Changing a nanobody against an HPt domain

The target is an HPt domain-containing protein from a Gammaproteobacteria bacterium, and the binder is a 112-residue nanobody. All structures and binding outcomes here are computed, not measured.

Target: MNDEWGVFDLARYTENFAALDGAAQCEIWTHLQVALTEALSSFENQGLQSNMQTAHQLASALGSIGLIRAGLYFQWIEREAQIPPYASPPNQVIEGLLLRLPVLQKELLRLP

Starting design: EVQLVESGGGLVQAGGSLRLSCVASGITISNYAMAWYRQPPGNERDWVATIIKERTIYADSVKGRFTVSRDNAKNTLYLQMNSLEPEDTATYYCWDGKSGIWGQGTLVTVSS

Backbone model:
Amino acid sequence: MNDEWGVFDLARYTENFAALDGAAQCEIWTHLQVALTEALSSFENQGLQSNMQTAHQLASALGSIGLIRAGLYFQWIEREAQIPPYASPPNQVIEGLLLRLPVLQKELLRLP
Amino acid sequence: EVQLVESGGGLVQAGGSLRLSCVASGITISNYAMAWYRQPPGNERDWVATIIKERTIYADSVKGRFTVSRDNAKNTLYLQMNSLEPEDTATYYCWDGKSGIWGQGTLVTVSS
């Protein structure tokens, strides 16, 4: 399943998290969803420069879980204090991620 | 203090319907991602549905049978469950994306 944020990097996820038990993995996914929900509010209410630490944290978390392209999007914002050329604004990206993460988590649990 | 209180669970025959409610206090639910999870007896919590703003997404196992909605005036999240199956037996939890907290849960038992 692909969306505008590219293919999920299963190898990255596996290296970082697949040895954890199911409860610990669920907590990782839940924590990322909370972080994204908080970030959505912050980006909607504050400018990009006020969100540099938020962008840093999202870039790291998204990259670690295997959503490499989404991680690079926030890394760009952290580095440049601007939206990447031709890219969606942060609120649209974050909303899309919040809808995508639960589906992706369930797909991972079904993989052999 | 944020509180989530689920209700509406009970015993129902296979093929039946139930509507679950989650009344929130200390948070305005229209501003945040909200979700339903369920925990079957002896198993881990499993994602059911997410709502953010006007957008919804469902686990494949419940698509077409379950509908999440909210009433912002009552600060209440709903889960309408139709065509219930014994496999839907679980404790159902409301989840708040801002705080990451869970309600106490409401038990749904579907008998054959």

Numbering is sequential along each chain, with no antibody scheme. The starting design lies against the target's helices. In CDR2, binder Ile52, Arg55 and Ile57 cover a largely hydrophobic patch around target Leu98, Leu99 and Val103, while binder Lys53 forms salt bridges with target Glu44 and Glu95. From the framework, Trp47 rests on target Pro102 and Val103, and Asp46 pairs with target Lys106. CDR1 Tyr32 meets target Thr37, and CDR3 Trp95 meets target Gln33 and Val34.

Each step changes the current lead, the best design so far, and is judged against it.

Step 1. In CDR3, Lys98 grazes target Val34, Thr37 and Glu38, and Gly100 grazes target Val34. Is K98H/G100F cause for concern? Prediction: yes, binding is far weaker. No reliable pose emerges. Two new rings may crowd the helix, but their effects cannot be separated.

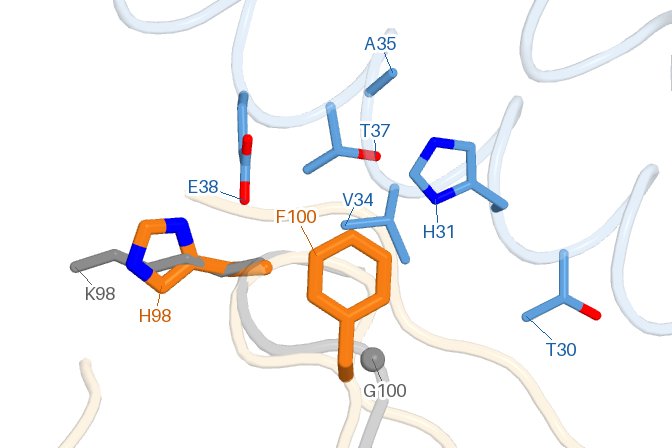
K98H/G100F laid onto the earlier pose near target Val34, Thr37 and Glu38, with old side chains gray, new ones orange and target residues blue. Each close-up shows one of several predicted models, with close polar atoms joined by dashes; the text counts only contacts that most of the models share.

Step 2. In CDR2, Ile52 sits against target Glu95, Leu98 and Leu99, and Thr56 brushes target Leu99. Is binding gained or reduced with I52Q/T56W? Prediction: greatly reduced. The binder cannot be placed with confidence. Polar glutamine probably suits the leucines poorly, though tryptophan's bulk may also matter.

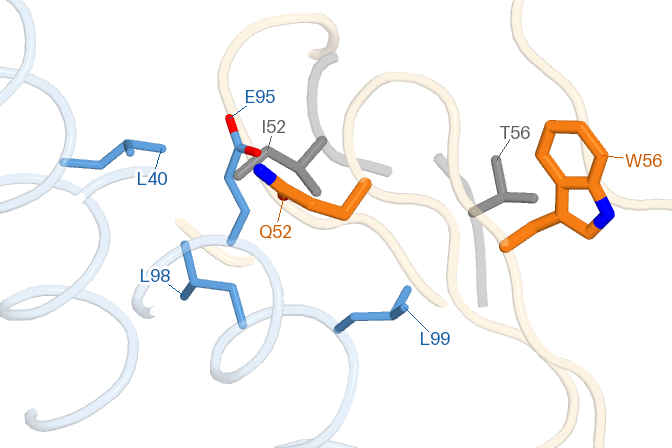
I52Q/T56W beside target Leu40, Glu95, Leu98 and Leu99.

Step 3. Binder Tyr32 rests on target Thr37, and binder Trp95 on target Gln33 and Val34. Could Y32F/W95Y tighten the hold? Prediction: no, the hold is much looser. The pose becomes uncertain. Both positions stay aromatic, so having rings there is evidently not enough.

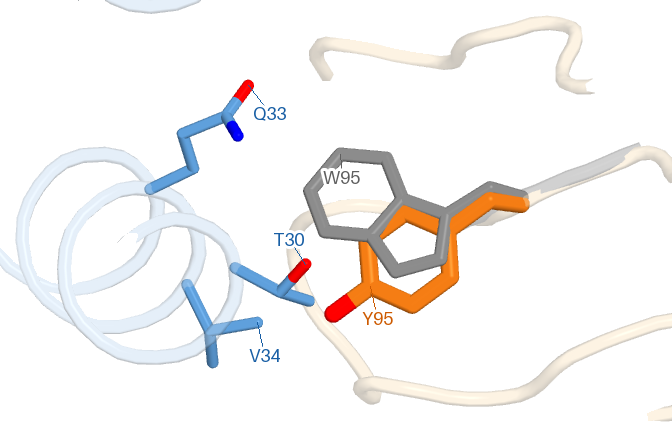
W95Y laid onto the earlier pose near target Thr30, Gln33 and Val34.

Step 4. Binder Lys53 bridges target Glu44 and Glu95, while binder Ile57 covers target Leu99 and Val103. Does K53Y/I57L leave the target bound more firmly than the current lead does? Prediction: no, far less firmly. There is no dependable pose. Removing a positive charge between two glutamates is a plausible cause, although the leucine may contribute.

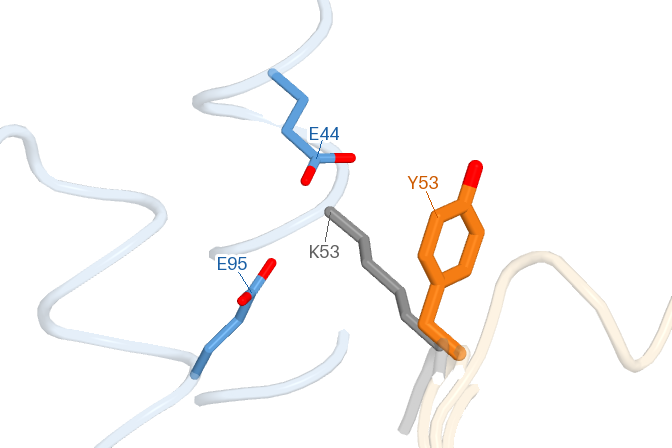
K53Y laid onto the earlier pose near target Glu44 and Glu95.

Step 5. Binder Thr56 only skims target Leu99. Should we worry about T56K? Prediction: yes, binding worsens. The pose is unclear, and so light an original contact does not explain why. Threonine may help support the shape of CDR2.

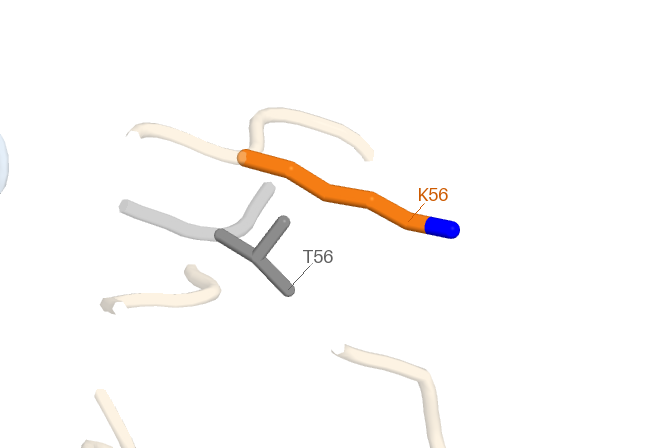
T56K, with no target residue close enough to draw.

Step 6. Binder Ile57 lies on target Leu99 and Val103. Does I57M raise or lower affinity? Prediction: it raises it greatly. Methionine touches the same two residues, so the gain probably comes from fit: a flexible, unbranched side chain can settle onto a hydrophobic surface in ways isoleucine cannot. This design becomes the current lead.

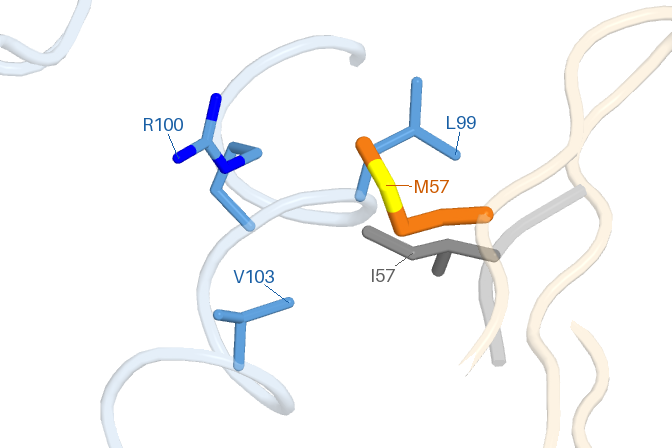
I57M beside target Leu99, Arg100 and Val103.

Step 7. Binder Ile52 now contacts target Leu40 as well as Glu95, Leu98 and Leu99, and binder Lys98 still grazes target Val34, Thr37 and Glu38. Could I52V/K98R give a tighter hold? Prediction: yes, a tighter hold. Valine keeps all those partners except Leu40, and arginine remains in light contact. Binder Tyr32 gains packing and a hydrogen bond with target Ser41, suggesting a small shift in seating that either change could cause. Both carry forward.

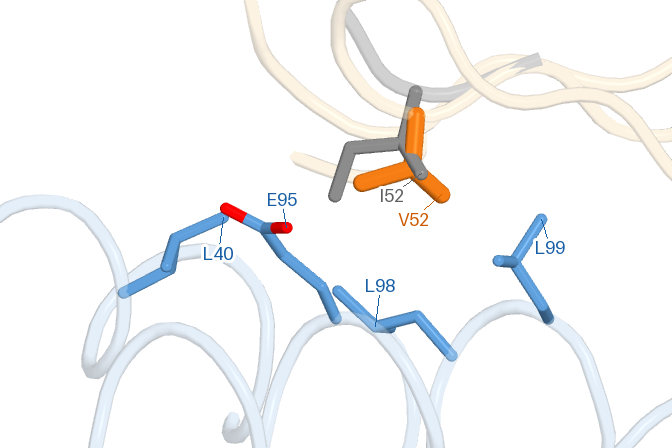
I52V beside target Leu40, Glu95, Leu98 and Leu99.

Step 8. Glu54 in CDR2 has no lasting contact with the target. Is the target held more firmly after E54D? Prediction: no, less firmly. Aspartate makes no lasting contact either, so the contacts leave this result unexplained.

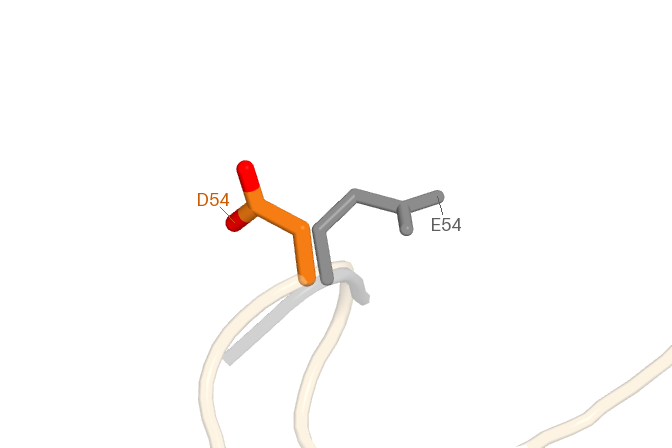
E54D, with no target residue within drawing range.

Step 9. Binder Lys53 pairs with target Glu44 and Glu95, and binder Trp95 leans on target Gln33 and Val34. Does K53Y/W95L put binding at risk? Prediction: yes, binding worsens sharply. No trustworthy pose is found. K53Y has now accompanied two different changes with the same result, which points toward the lost salt bridges without proving it.

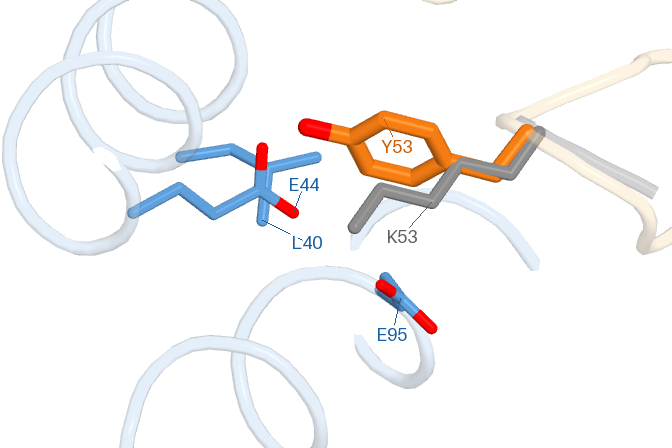
K53Y laid onto the earlier pose near target Leu40, Glu44 and Glu95.

Step 10. In CDR3, Gly97 skims target Gln33, Val34 and Thr37, and Arg98 skims target Val34, Thr37 and Glu38. Is binding gained or reduced with G97I/R98E? Prediction: gained. Ile97 packs against target Gln33 and Val34, and Glu98 against target Thr37. Binder Ala33 moves from target Leu98 to Thr37, while binder Tyr32 loses its Thr37 contact and its hydrogen bond to target Ser41. Closer CDR3 packing probably outweighs those losses, and the pair joins the current lead.

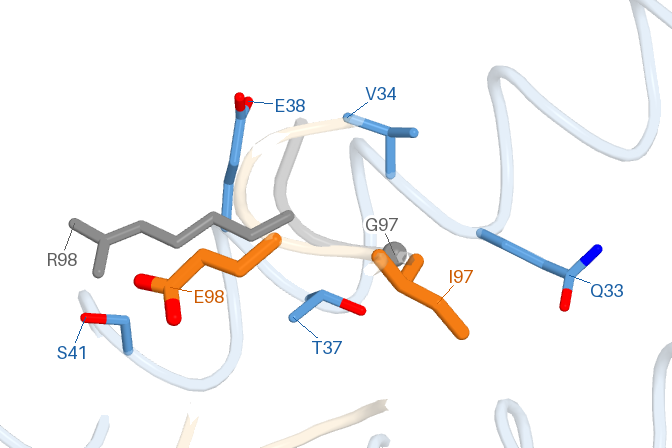
G97I/R98E beside target Gln33, Val34, Thr37, Glu38 and Ser41.

Step 11. Binder Tyr32 now rests on target Leu40 and Ser41, and binder Ile97 on target Gln33 and Val34. Might Y32E/I97V strengthen the grip? Prediction: no, the grip loosens. Binder Glu32 lands near target Glu44, where the like charges probably repel. The smaller Val97 exchanges target Val34 for Thr37, and binder Ala33 leaves Thr37, so repulsion may not be the whole cause.

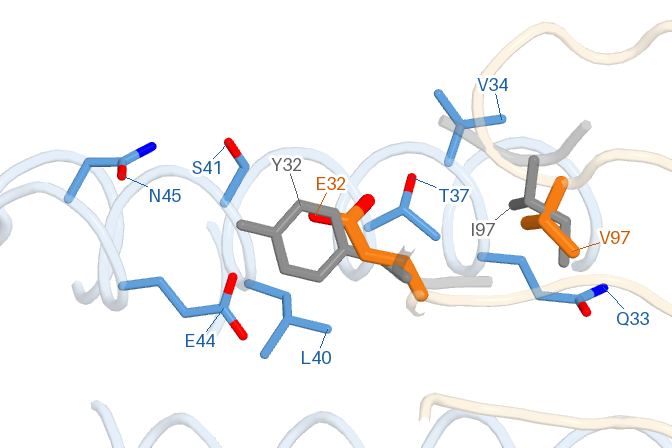
Y32E/I97V beside target Gln33, Val34, Thr37, Leu40, Ser41 and Glu44.

Step 12. Binder Tyr32 contacts target Leu40 and Ser41, and binder Met57 covers target Leu99 and Val103. Does Y32S/M57D bind more firmly than the current lead? Prediction: no, much less firmly. Ser32 has no stable partner, and Asp57 hardly reaches the hydrophobic pair. Binder Thr50 and Arg55 pick up target Leu99 and Glu95 respectively, but binder Ala33 loses target Thr37 and Ile97 loses Val34. A short, charged side chain on a hydrophobic patch is a likely liability, though it is not tested alone.

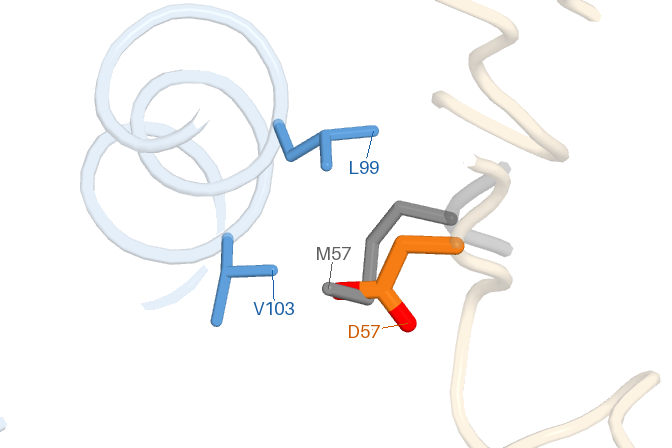
M57D beside target Leu99 and Val103.

Step 13. Binder Val52 nestles against target Glu95, Leu98 and Leu99, and binder Glu98 against target Thr37. Is V52I/E98F a reason to worry? Prediction: yes, binding is far weaker. The pose is unresolved. Earlier leads accommodate Ile52, so the ring at 98 is the more likely culprit.

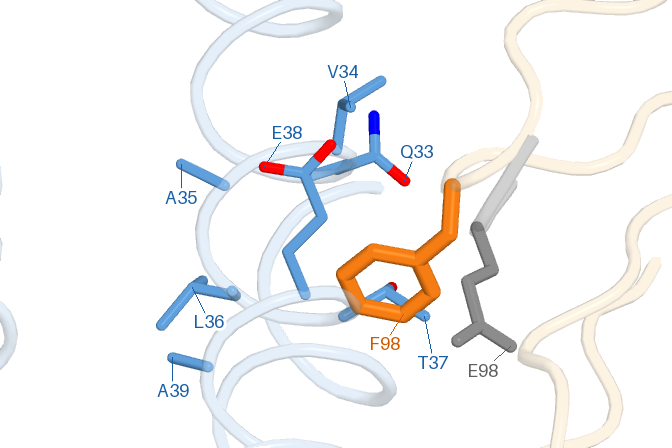
E98F laid onto the earlier pose near target Val34, Thr37 and Glu38.

Step 14. Binder Glu98 rests on target Thr37. Does E98Y add to binding or take from it? Prediction: it takes a great deal away. Tyrosine reaches target Thr37, Glu38 and Ser41, while binder Ala33 loses Thr37. Touching more residues need not help: a rigid ring may fit this polar stretch badly.

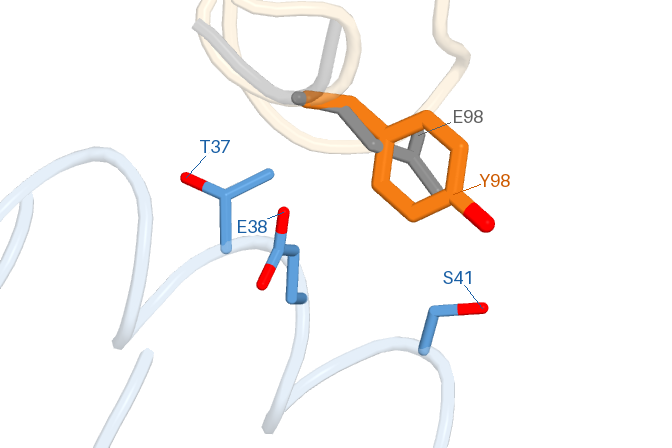
E98Y beside target Thr37, Glu38 and Ser41.

Step 15. Binder Ala33 and Glu98 both contact target Thr37. Could A33T/E98N secure a tighter hold? Prediction: no, a far looser one. No convincing pose remains. Threonine may be too large for alanine's space, or asparagine too short to replace glutamate.

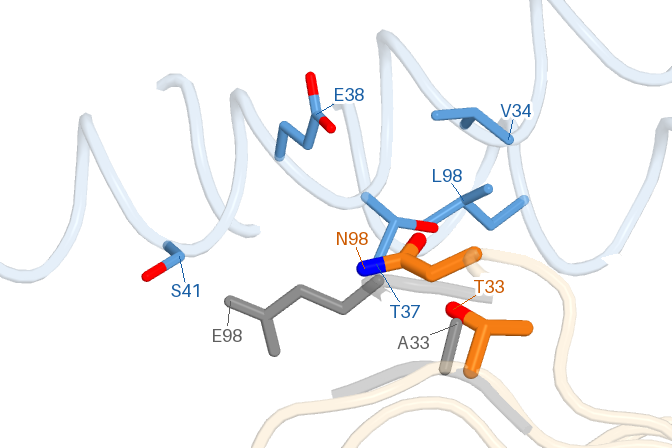
A33T/E98N beside target Val34, Thr37, Glu38, Ser41 and Leu98.

Step 16. Binder Tyr32 lies on target Leu40 and Ser41, and binder Val52 on target Glu95, Leu98 and Leu99. Is the target bound more firmly with Y32F/V52P? Prediction: no, far less firmly. The binder's placement is uncertain. Proline restricts the backbone and may distort CDR2, although the missing tyrosine hydroxyl could also count.

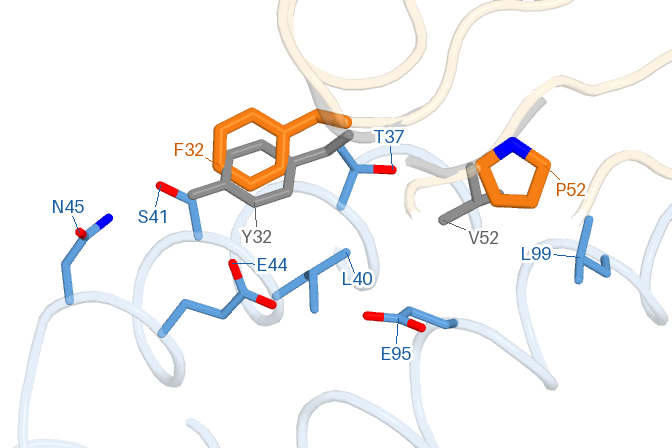
Y32F/V52P laid onto the earlier pose near target Leu40, Ser41, Glu95 and Leu99.

Step 17. Binder Tyr32 touches target Leu40 and Ser41, and binder Glu98 touches target Thr37. Should Y32N/E98R concern us? Prediction: no, it enhances binding. Asn32 makes no lasting contact and binder Ala33 leaves target Thr37, but Arg98 packs on Thr37 and hydrogen-bonds to target Ser41. Removing the tyrosine may make room for arginine, whose charge should also suit nearby target Glu38. Neither change is isolated, and both carry forward.

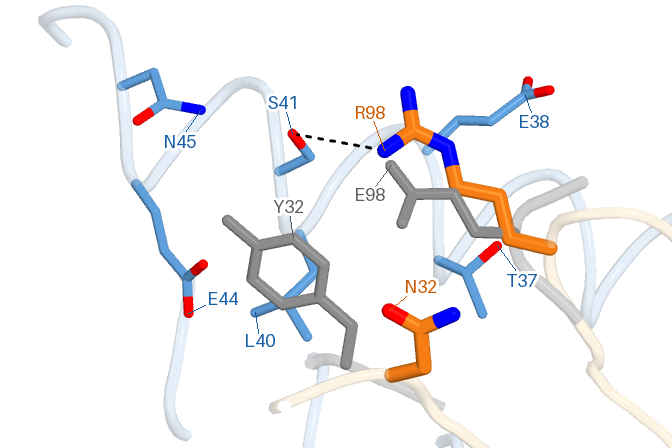
Y32N/E98R beside target Thr37, Glu38, Leu40, Ser41 and Glu44.

Step 18. Binder Met57 covers target Leu99 and Val103, and binder Trp95 now lies on target Thr30 and Gln33. Is binding gained or reduced with M57V/W95N? Prediction: neither; it is about the same. Val57 keeps only target Leu99, and Asn95 has no steady partner. The contacts do not explain why these losses are tolerated. The current lead stays.

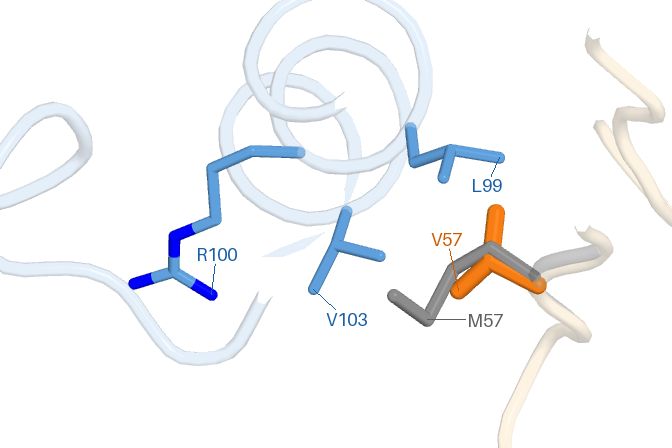
M57V beside target Leu99, Arg100 and Val103.

The best design overall comes from step 17. It carries Y32N/I52V/I57M/G97I/K98R, has a confidently modelled interface, and is predicted to bind far better than the start.

Final design: EVQLVESGGGLVQAGGSLRLSCVASGITISNNAMAWYRQPPGNERDWVATIVKERTMYADSVKGRFTVSRDNAKNTLYLQMNSLEPEDTATYYCWDIRSGIWGQGTLVTVSS

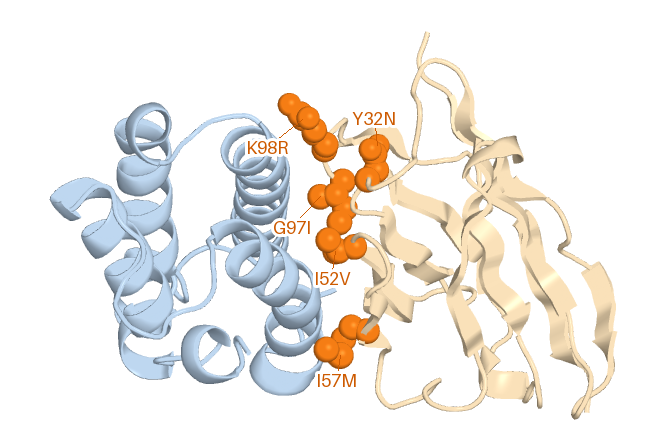
The whole final complex, with the target pale blue, the binder pale orange and side chains that differ from the start as orange spheres.

What does this target want? The predictions favor hydrophobic cover from Leu98 to Val103 on the target: a compact valine at binder position 52, methionine at 57 and the framework's Trp47. Methionine gives the clearest single gain, though valine at 57 is tolerated alongside W95N.

Around that patch, the favored designs keep complementary charges. Binder Lys53 pairs with target Glu44 and Glu95, binder Arg55 with target Glu95, and binder Asp46 with target Lys106. In CDR3, the predictions favor isoleucine at 97 against target Gln33 and Thr37, and a long, flexible, polar side chain at 98, best of all arginine accompanied by Asn32. Binder Tyr32 and Trp95 can each be replaced in some combinations.

The predictions disfavor rings at binder position 98, lysine at 56 and aspartate at 54. On the weaker evidence of paired changes, they also advise against giving up Lys53, placing glutamine or proline at 52, and putting an acid at 57 or at 32, near the target's Glu44.